# Replacements in an antibody Fv against ribosomal protein bS20

The target is small ribosomal subunit protein bS20 from Lactiplantibacillus plantarum.

Target sequence: MPIIKSAIERVKTNNKANVRNTAQMSAMRTAVKKFEAAKTAGADNVDDLYLAATSAVDKAASKGLIKRNKAARDKSRMAARYAK

Starting Fv, numbered sequentially along each chain: VH: QVQLKESGPDLVQPSQTLSLTCTVSGFSVTDFHIHWVRQPPGKGLEWVGTLRADGNTNYNSALKSRLSISRDTSKNQVFLKLSSLETEDTAMYYCTRSSPILKGYPRMKYWGQGTSVTVSS VL: DIQMTQTTSSLSASLGDRVTFSCRASQDIGKKLNWYQQKPDGTVKLLIFYAKIVKSGVPSRFSGSGSGTDYSLTIANLEQEDFATYFCQQSYSSLLTFGSGTKLEIK

A model of the two together, with the target as the first chain:
């Protein structure tokens, strides 16, 4: 008899990881979006949102959710936008 | 427009209590950290203490036994009280604002003009 | 308490020069380090936060570097308005501390 119980545990583990990774990617994209909106609006809290966005990109890269080169490009784009 | 303005007596005597007020506009004192920073004549900046957005305080260890920082949220004011004054407490006193958004990274983006306090007999 | 050391009390430089300010922490502060400029009239403004992030609106000739215990501020192509006193400040601890400051004077 195949061991169906161990296959069920692998599916549960994979689904939990996928949900966490999707939430972390969504949180990163939200942080970047908030920064871009705050910069466009000239908002008083843009410094904090810039730090939050760059930190979220770095965190995603350290967890392997995005590649280092993408993280570097995203941070370079945000840095140019922030300085402008 | 974010503004902070310090006020209080410019001359006080040793052993008395210094009472300073930071009046802010353009934001609520419950939304940001307010810091007190002082600078003795010809010397560097010294952090005095922080009133955090949540109402909790952090005090410079050397001043803690004589120091109280509080606020009146309805008047949008923060208060510094420093008891048992000494001539070494003579300084320019600034209030400053930092954002609590990222928790734990205070950077004092907005500064008042400062108010001069002389402690002398 | 974390001590912040700026060993040089003053620097002399000319317009157009490049200068570097040093700041050392008594422990690793994880880049939670800010730089402030104080003009002679006493006004203070934030230049750099998180060791390397130049605050929006600050000229690009300002830059920060460092990690761990050793940090620096660099001003390239000095202008008249840059002659001021520069302070580092750690925000790693809830007990904040400043360095003693380095005054930049015109040569």
């Amino acid at each position: 008899m195949p061991i169906i119980k161990s296959a069920i545990e692998r599916v549960k583990t994979n689904n939990k990881a996928n949900v966490r990774n999707t939430a972390q990617m969504s949180a990163m994209r939200t942080a970047v979006k908030k920064f871009e909106a705050a910069k466009t609006a000239g908002a008083d809290n843009v410094d904090d949102l810039y730090l939050a966005a760059t930190s979220a990109v770095d965190k995603a890269a350290s967890k392997g959710l995005i590649k280092r080169n993408k993280a570097a490009r995203d941070k370079s784009r945000m840095a140019a936008r922030y300085a402008k | 427009q974010v503004q902070l303005k310090e006020s209080g007596p410019d001359l006080v005597q040793p052993s008395q209590t210094l009472s300073l007020t930071c009046t802010v506009s353009g934001f609520s004192v419950t939304d940001f950290h307010i810091h007190w920073v002082r600078q003795p004549p010809g010397k560097g900046l010294e952090w005095v203490g922080t009133l955090r957005a949540d109402g909790n305080t952090n005090y410079n260890s050397a001043l803690k036994s004589r120091l109280s920082i509080s606020r009146d949220t309805s008047k949008n004011q923060v208060f510094l009280k420093l008891s048992s004054l000494e001539t070494e407490d003579t300084a320019m006193y600034y209030c400053t604002r930092s954002s609590p958004i990222l928790k734990g990274y205070p950077r004092m983006k907005y500064w008042g003009q400062g108010t001069s306090v002389t402690v002398s007999s | 308490d974390i001590q912040m050391t700026q060993t040089t009390s003053s620097l002399s430089a000319s317009l157009g020069d490049r200068v570097t300010f040093s700041c050392r922490a008594s422990q690793d502060i994880g880049k939670k380090l800010n730089w402030y400029q104080q003009k002679p009239d006493g006004t203070v403004k934030l230049l750099i936060f998180y060791a390397k992030i130049v605050k929006s609106g600050v000229p690009s000739r300002f830059s920060g570097s460092g990690s761990g215990t050793d940090y620096s501020l660099t001003i390239a192509n000095l202008e008249q308005e840059d002659f001021a006193t520069y302070f580092c400040q750690q925000s790693y601890s809830s007990l904040l501390t400043f360095g003693s400051g380095t005054k930049l004077e015109i040569k």

Every structure and binding effect described here is a computed prediction rather than a measurement.

## Heavy-chain L102V and light-chain K55D

True or false: relative to the reference (the best design so far, here the starting Fv), heavy-chain L102V with light-chain K55D is predicted to favor binding.

False; the pair is predicted to disfavor it greatly. In the reference, heavy-chain Leu102 in CDR-H3 rests against target Leu51 and Ala52, while light-chain Lys55 in CDR-L2 grazes target Asp47 and Tyr82. The variant cannot be placed reliably on the target. Valine has less reach than leucine, and aspartate may repel target Asp47, but either replacement could be responsible.

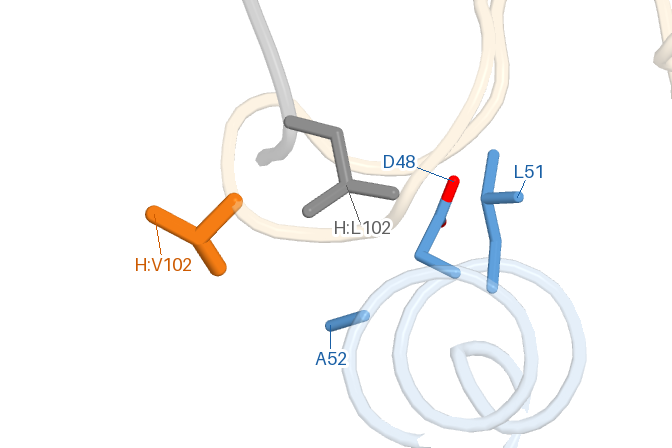
Heavy-chain L102V is laid onto the reference pose near target Asp48, Leu51 and Ala52, with the old side chain gray, the new one orange and target residues blue. Each close-up shows one of several predicted models, with close polar atoms joined by dashes; a bond that most other predictions lack is treated as absent in the text.

## Heavy-chain K109H and light-chain K55L

What do heavy-chain K109H and light-chain K55L do to the predicted affinity?

They lower it. Heavy-chain Lys109 in CDR-H3 forms a salt bridge with target Asp47 and a hydrogen bond to the backbone of target Asp44. Histidine is shorter and mostly neutral, and leucine at light-chain position 55 removes another positive charge near target Asp47. The variant's pose is uncertain, but weaker attraction to this acidic patch is a plausible cause.

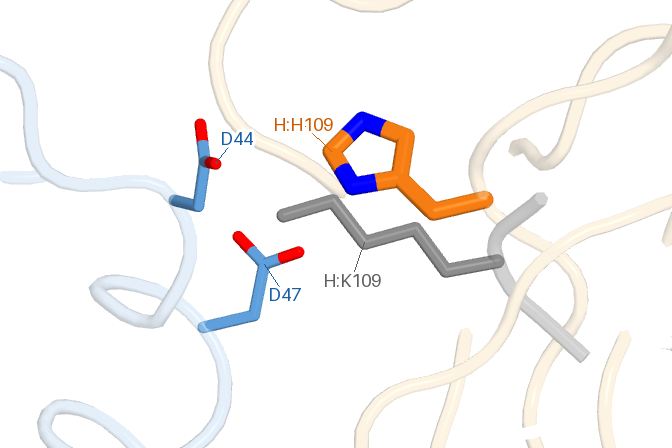
Heavy-chain K109H is shown with target Asp44 and Asp47.

## Heavy-chain I101L and R107S

Are heavy-chain I101L and R107S expected to undermine what the reference already does well?

No, the variant keeps pace. Both positions lie in CDR-H3. Leu101 retains isoleucine's contact with target Asp48 and also reaches target Leu49. Ser107 gives up arginine's salt bridge to target Asp48 with no lasting contact in return, and heavy-chain Tyr110 loses its hydrogen bond to target Asp44. Either the added packing compensates or those bonds contribute little. The reference stays.

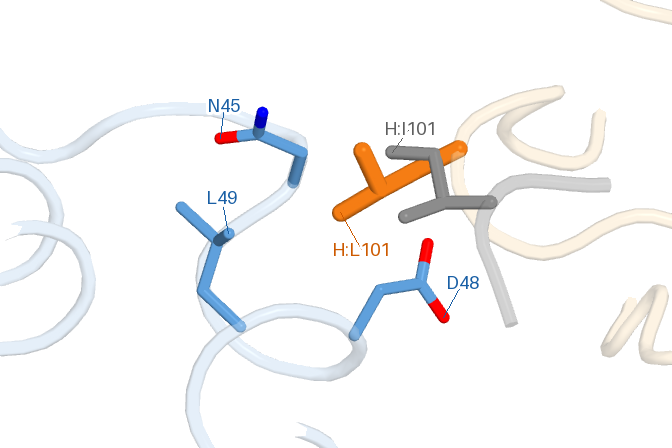
Heavy-chain I101L is shown with target Asn45, Asp48 and Leu49.

## Heavy-chain L102N and light-chain F49W

True or false: heavy-chain L102N with light-chain F49W would favor binding in the predictions.

False; predicted binding is essentially unaffected, and the reference stands. Heavy-chain Asn102 lets go of target Leu51 and Ala52. At light-chain framework position 49, tryptophan touches target Asp47 and Leu51 as phenylalanine does, but meets target Tyr82 through a hydrogen bond.

Other contacts shift too. Heavy-chain Phe32 and Pro100 reach target Asp44 and Asn45 respectively, and heavy-chain Arg107 gains a salt bridge to target Asp47. Heavy-chain Ser99 and Ile101 lose their contacts with target Asp48, and heavy-chain Lys109 loses its bond to the target backbone. Gains and losses appear to cancel.

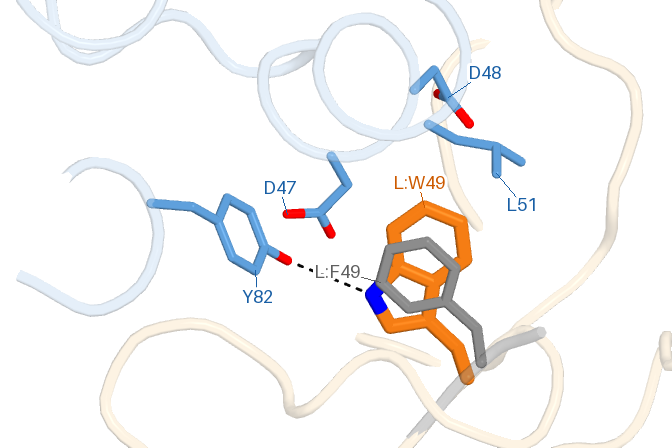
Light-chain F49W is shown with target Asp47, Asp48, Leu51 and Tyr82.

## Heavy-chain L102M and light-chain Y50K

How does the computed affinity respond to heavy-chain L102M and light-chain Y50K?

It falls sharply. Heavy-chain Leu102 and light-chain Tyr50, in CDR-L2, both lie against target Leu51, and no dependable pose emerges once they are replaced. Methionine remains hydrophobic, whereas lysine puts a charge where an aromatic ring covers a nonpolar side chain. Since the previous trial tolerates losing heavy-chain Leu102, suspicion leans toward Y50K, though it is not tested alone.

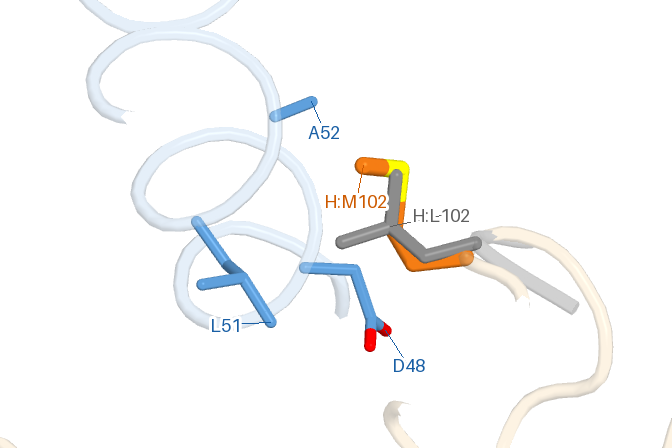
Heavy-chain L102M is laid onto the reference pose near target Asp48, Leu51 and Ala52.

## Heavy-chain R107K and light-chain F49Y

Do heavy-chain R107K and light-chain F49Y undermine the reference's predicted hold on the target?

No, the variant holds level, so the reference remains. Heavy-chain Lys107 preserves the salt bridge to target Asp48 and also lies against target Asp47. Light-chain Tyr49 keeps the ring's contacts with target Asp47, Leu51 and Tyr82, adding hydrogen bonds to Tyr82 and the Asp47 backbone. These may gain little because they displace bonds to water.

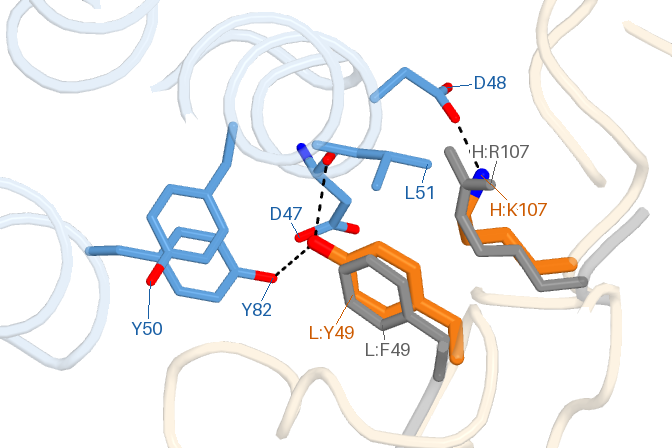
Light-chain F49Y and heavy-chain R107K are shown with target Asp47, Asp48, Tyr50, Leu51 and Tyr82.

## Heavy-chain S99K and light-chain K55R

True or false: heavy-chain S99K with light-chain K55R is expected to favor binding.

False; the pair is expected to disfavor it. Heavy-chain Ser99 in CDR-H3 hydrogen-bonds to target Asp48, and light-chain Lys55 only brushes the target. Both new residues are positive, which might seem to suit nearby aspartates, yet the variant's placement is unresolved. Lysine may be too long for serine's space, or arginine's broader tip may fit poorly.

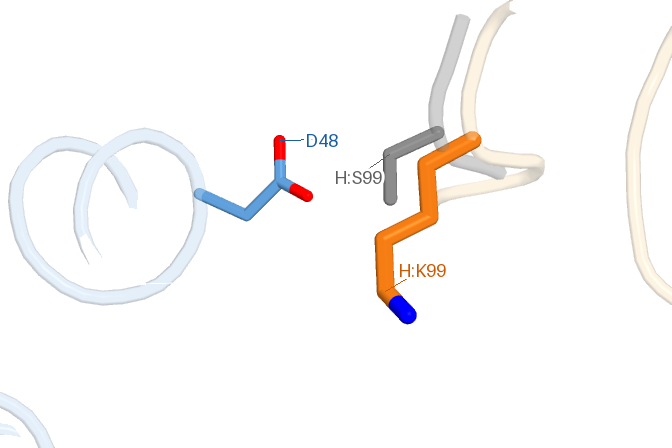
Heavy-chain S99K is shown with target Asp48.

## Heavy-chain I101Y and light-chain F49N

What happens to predicted affinity with heavy-chain I101Y and light-chain F49N?

It drops a long way. Heavy-chain Ile101 sits against target Asp48, and light-chain Phe49 spans target Asp47, Leu51 and Tyr82. No trustworthy pose is found for the variant. Small, polar asparagine probably cannot cover the surface that the aromatic residues cover at light-chain position 49, and tyrosine may crowd heavy-chain position 101.

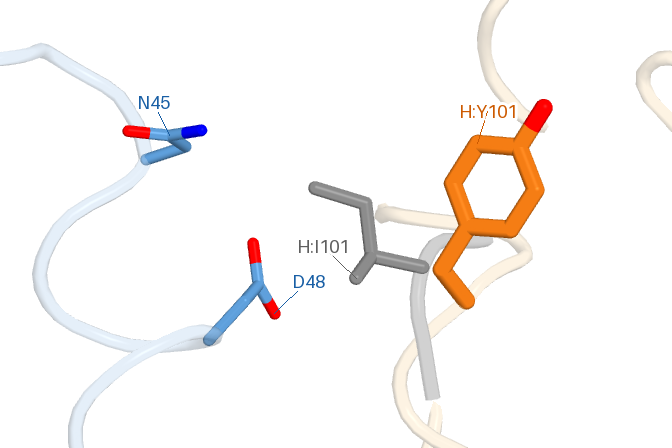
Heavy-chain I101Y is laid onto the reference pose near target Asn45 and Asp48.

## Heavy-chain S99N and I101V

Are heavy-chain S99N and I101V predicted to undermine the reference's strengths?

No, they build on them, and this variant becomes the reference. Asn99 keeps the hydrogen bond to target Asp48, and the smaller Val101 still touches that residue. Elsewhere, light-chain Lys55 now lies against target Asp47 and forms a salt bridge with it. Heavy-chain Leu102 loses target Leu51 and Ala52, and light-chain Phe49 loses target Leu51. The compact pair may let the Fv settle more favorably on the aspartates, though neither replacement can be credited alone.

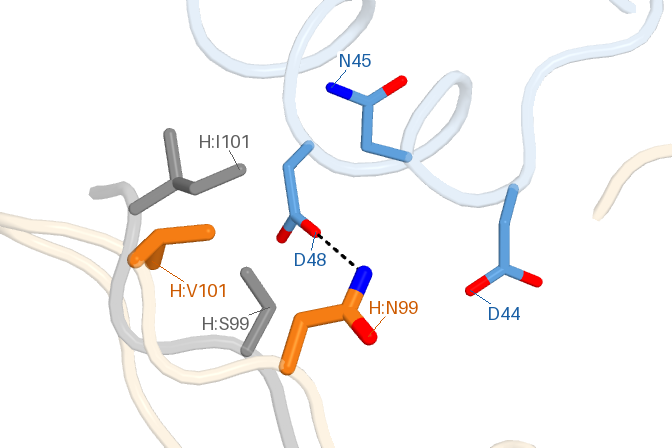
Heavy-chain S99N and I101V are shown with target Asp44, Asn45 and Asp48.

## Heavy-chain R107G and light-chain K55F

True or false: against the new reference, heavy-chain R107G with light-chain K55F would favor modelled binding.

False; modelled binding is much weaker. The pair removes the salt bridges from heavy-chain Arg107 to target Asp48 and from light-chain Lys55 to target Asp47, and the pose becomes unreliable. Serine is tolerated at heavy-chain position 107 in an earlier trial, so likelier causes include the loss of light-chain Lys55 and a loosening of CDR-H3 by glycine.

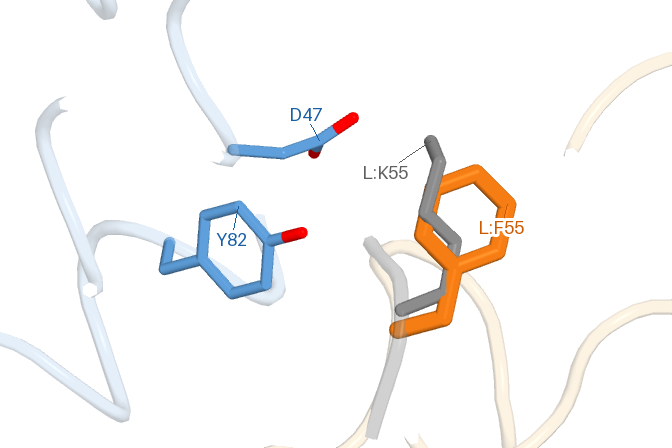
Light-chain K55F is shown with target Asp47 and Tyr82.

## Heavy-chain N99R and light-chain I53R

What do heavy-chain N99R and light-chain I53R do to the expected affinity?

They lower it greatly. Heavy-chain Asn99 hydrogen-bonds to target Asp48, while light-chain Ile53 in CDR-L2 nestles against target Tyr50 and Leu51. The variant has no well-defined placement. Arginine, like lysine before it, may be too long for heavy-chain position 99, and at light-chain position 53 it brings charge to a hydrophobic contact.

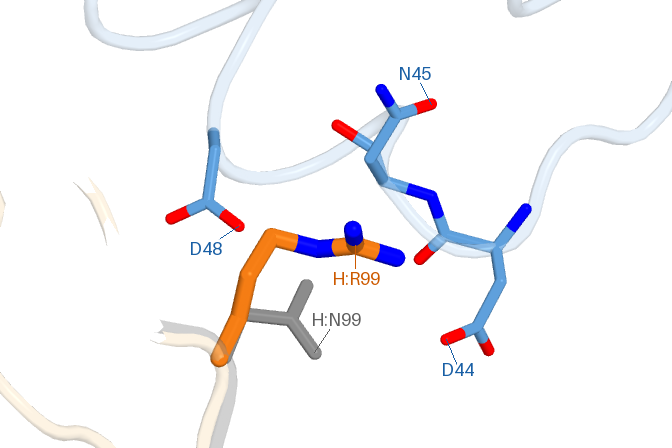
Heavy-chain N99R is laid onto the reference pose near target Asp44, Asn45 and Asp48.

## Heavy-chain P106F and R107L

In the predictions, do heavy-chain P106F and R107L undermine what the reference does well?

No, they improve on it, and both are carried forward. Neither proline nor phenylalanine at CDR-H3 position 106 keeps hold of the target. Leu107 exchanges arginine's salt bridge for close packing against target Asp48, and heavy-chain Asn99 likewise trades its hydrogen bond for packing there. Heavy-chain Leu102 gains target Asp48 and Leu51. Meanwhile, heavy-chain Lys109 loses a salt bridge to target Asp44, and light-chain Phe49 parts from target Tyr82. A reshaped loop with a snugger fit may outweigh the lost polar bonds.

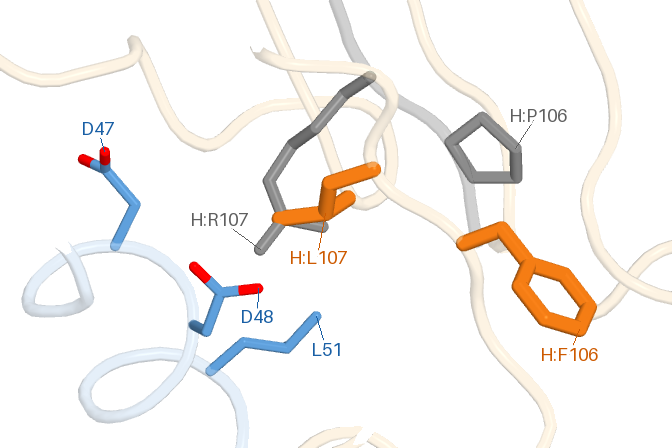
Heavy-chain R107L and P106F are shown with target Asp47, Asp48 and Leu51.

## Light-chain V54L and S56V

True or false: light-chain V54L and S56V are computed to favor binding.

False; computed binding hardly changes, and the reference is kept. In CDR-L2, the backbone at position 54 hydrogen-bonds to target Tyr82, and that at position 56 to target Asp47 and Tyr82. These bonds survive, which may explain the tolerance. Val56 still touches target Tyr82 and swaps serine's side-chain bond to target Asp47 for packing. Heavy-chain Arg97 loses its salt bridge to target Asp44.

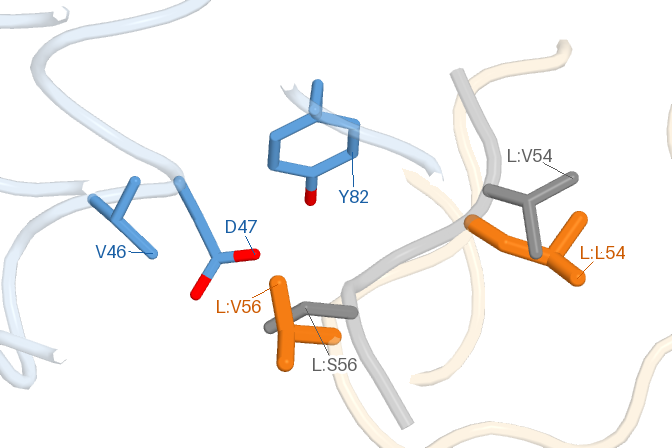
Light-chain S56V and V54L are shown with target Val46, Asp47 and Tyr82.

## Heavy-chain I34F and L107G

How do heavy-chain I34F and L107G affect predicted affinity?

They reduce it steeply. Position 34 in CDR-H1 has no persistent target contact with either residue, and Gly107 gives up leucine's contact with target Asp48. Heavy-chain Asn99 regains its hydrogen bond to target Asp48, while light-chain Ser56 loses its side-chain bond to target Asp47. These modest changes hardly explain so large a fall. Glycine may again loosen CDR-H3, or phenylalanine may strain the heavy chain's interior.

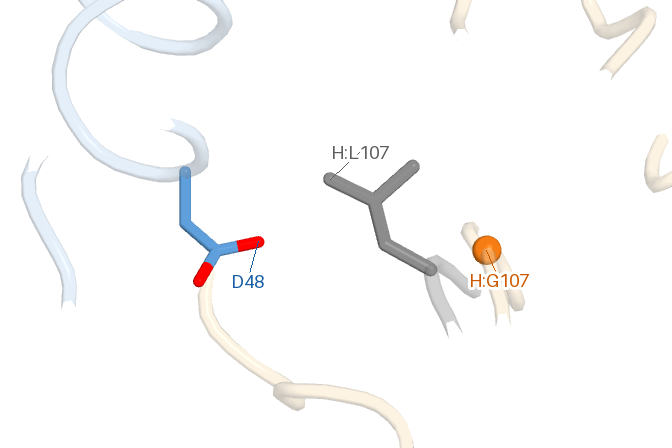
Heavy-chain L107G is shown with target Asp48.

## Heavy-chain F32Y and P100T

Are heavy-chain F32Y and P100T expected to undermine the reference's grip on the target?

No, they are predicted to strengthen it, and both are kept. Neither position 32 in CDR-H1 nor position 100 in CDR-H3 touches the target consistently, before or after. However, heavy-chain Asn99 recovers its hydrogen bond to target Asp48, and heavy-chain Val101 reaches target Leu49. The benefit is probably indirect: removing proline's constraint may help its neighbors settle, though the tyrosine could also contribute.

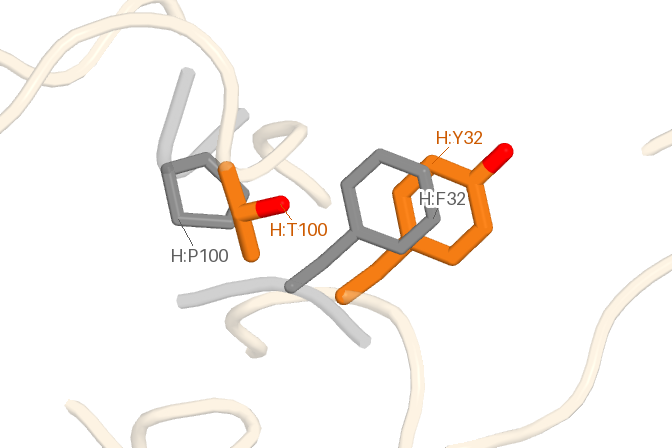
Heavy-chain F32Y and P100T are shown, with no target residue close enough to be drawn.

## The overall best design

The best design carries heavy-chain F32Y, S99N, P100T, I101V, P106F and R107L, with the light chain unchanged. It is predicted to bind far better than the starting Fv, and its interface is modelled with confidence.

Final sequence: VH: QVQLKESGPDLVQPSQTLSLTCTVSGFSVTDYHIHWVRQPPGKGLEWVGTLRADGNTNYNSALKSRLSISRDTSKNQVFLKLSSLETEDTAMYYCTRSNTVLKGYFLMKYWGQGTSVTVSS VL: DIQMTQTTSSLSASLGDRVTFSCRASQDIGKKLNWYQQKPDGTVKLLIFYAKIVKSGVPSRFSGSGSGTDYSLTIANLEQEDFATYFCQQSYSSLLTFGSGTKLEIK

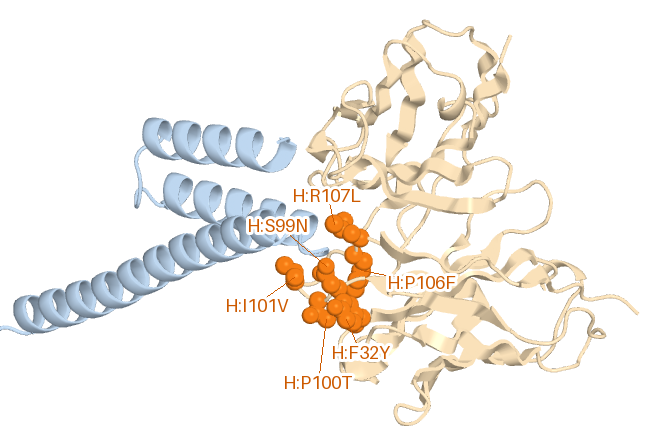
The whole final complex is shown with the target pale blue, the binder pale orange and the side chains that differ from the start as orange spheres.

## What this target wants from a binder

The predictions favor polar partners for target Asp44, in a loop, and Asp47 and Asp48, in the adjoining helix. Heavy-chain Arg97 forms a salt bridge with Asp44 and heavy-chain Tyr110 hydrogen-bonds to it, while heavy-chain Lys109 pairs with Asp47 and Asp48. More positive charge is not automatically better. Around target Asp48, the favored heavy-chain arrangement is a short hydrogen-bonding side chain at 99 (asparagine) and aliphatic ones at 101 (valine) and 107 (leucine).

Target Leu51 is best served by hydrophobic and aromatic cover, from heavy-chain Leu102 and Tyr105 and light-chain Phe49, Tyr50 and Ile53. Light-chain position 49 accepts other aromatic rings. Light-chain positions 54 and 56 hold target Tyr82 through their backbones and allow some side-chain variation.

Because every trial pairs its replacements, the cautions are inferences. The predictions argue against long basic side chains at heavy-chain 99, a bulky ring at heavy-chain 101, glycine at heavy-chain 107, giving up heavy-chain Lys109, and charged or small polar residues at light-chain 49, 50 and 53. They also favor keeping light-chain Lys55: it makes no steady contact in the final design, yet every variant that replaces it fares worse.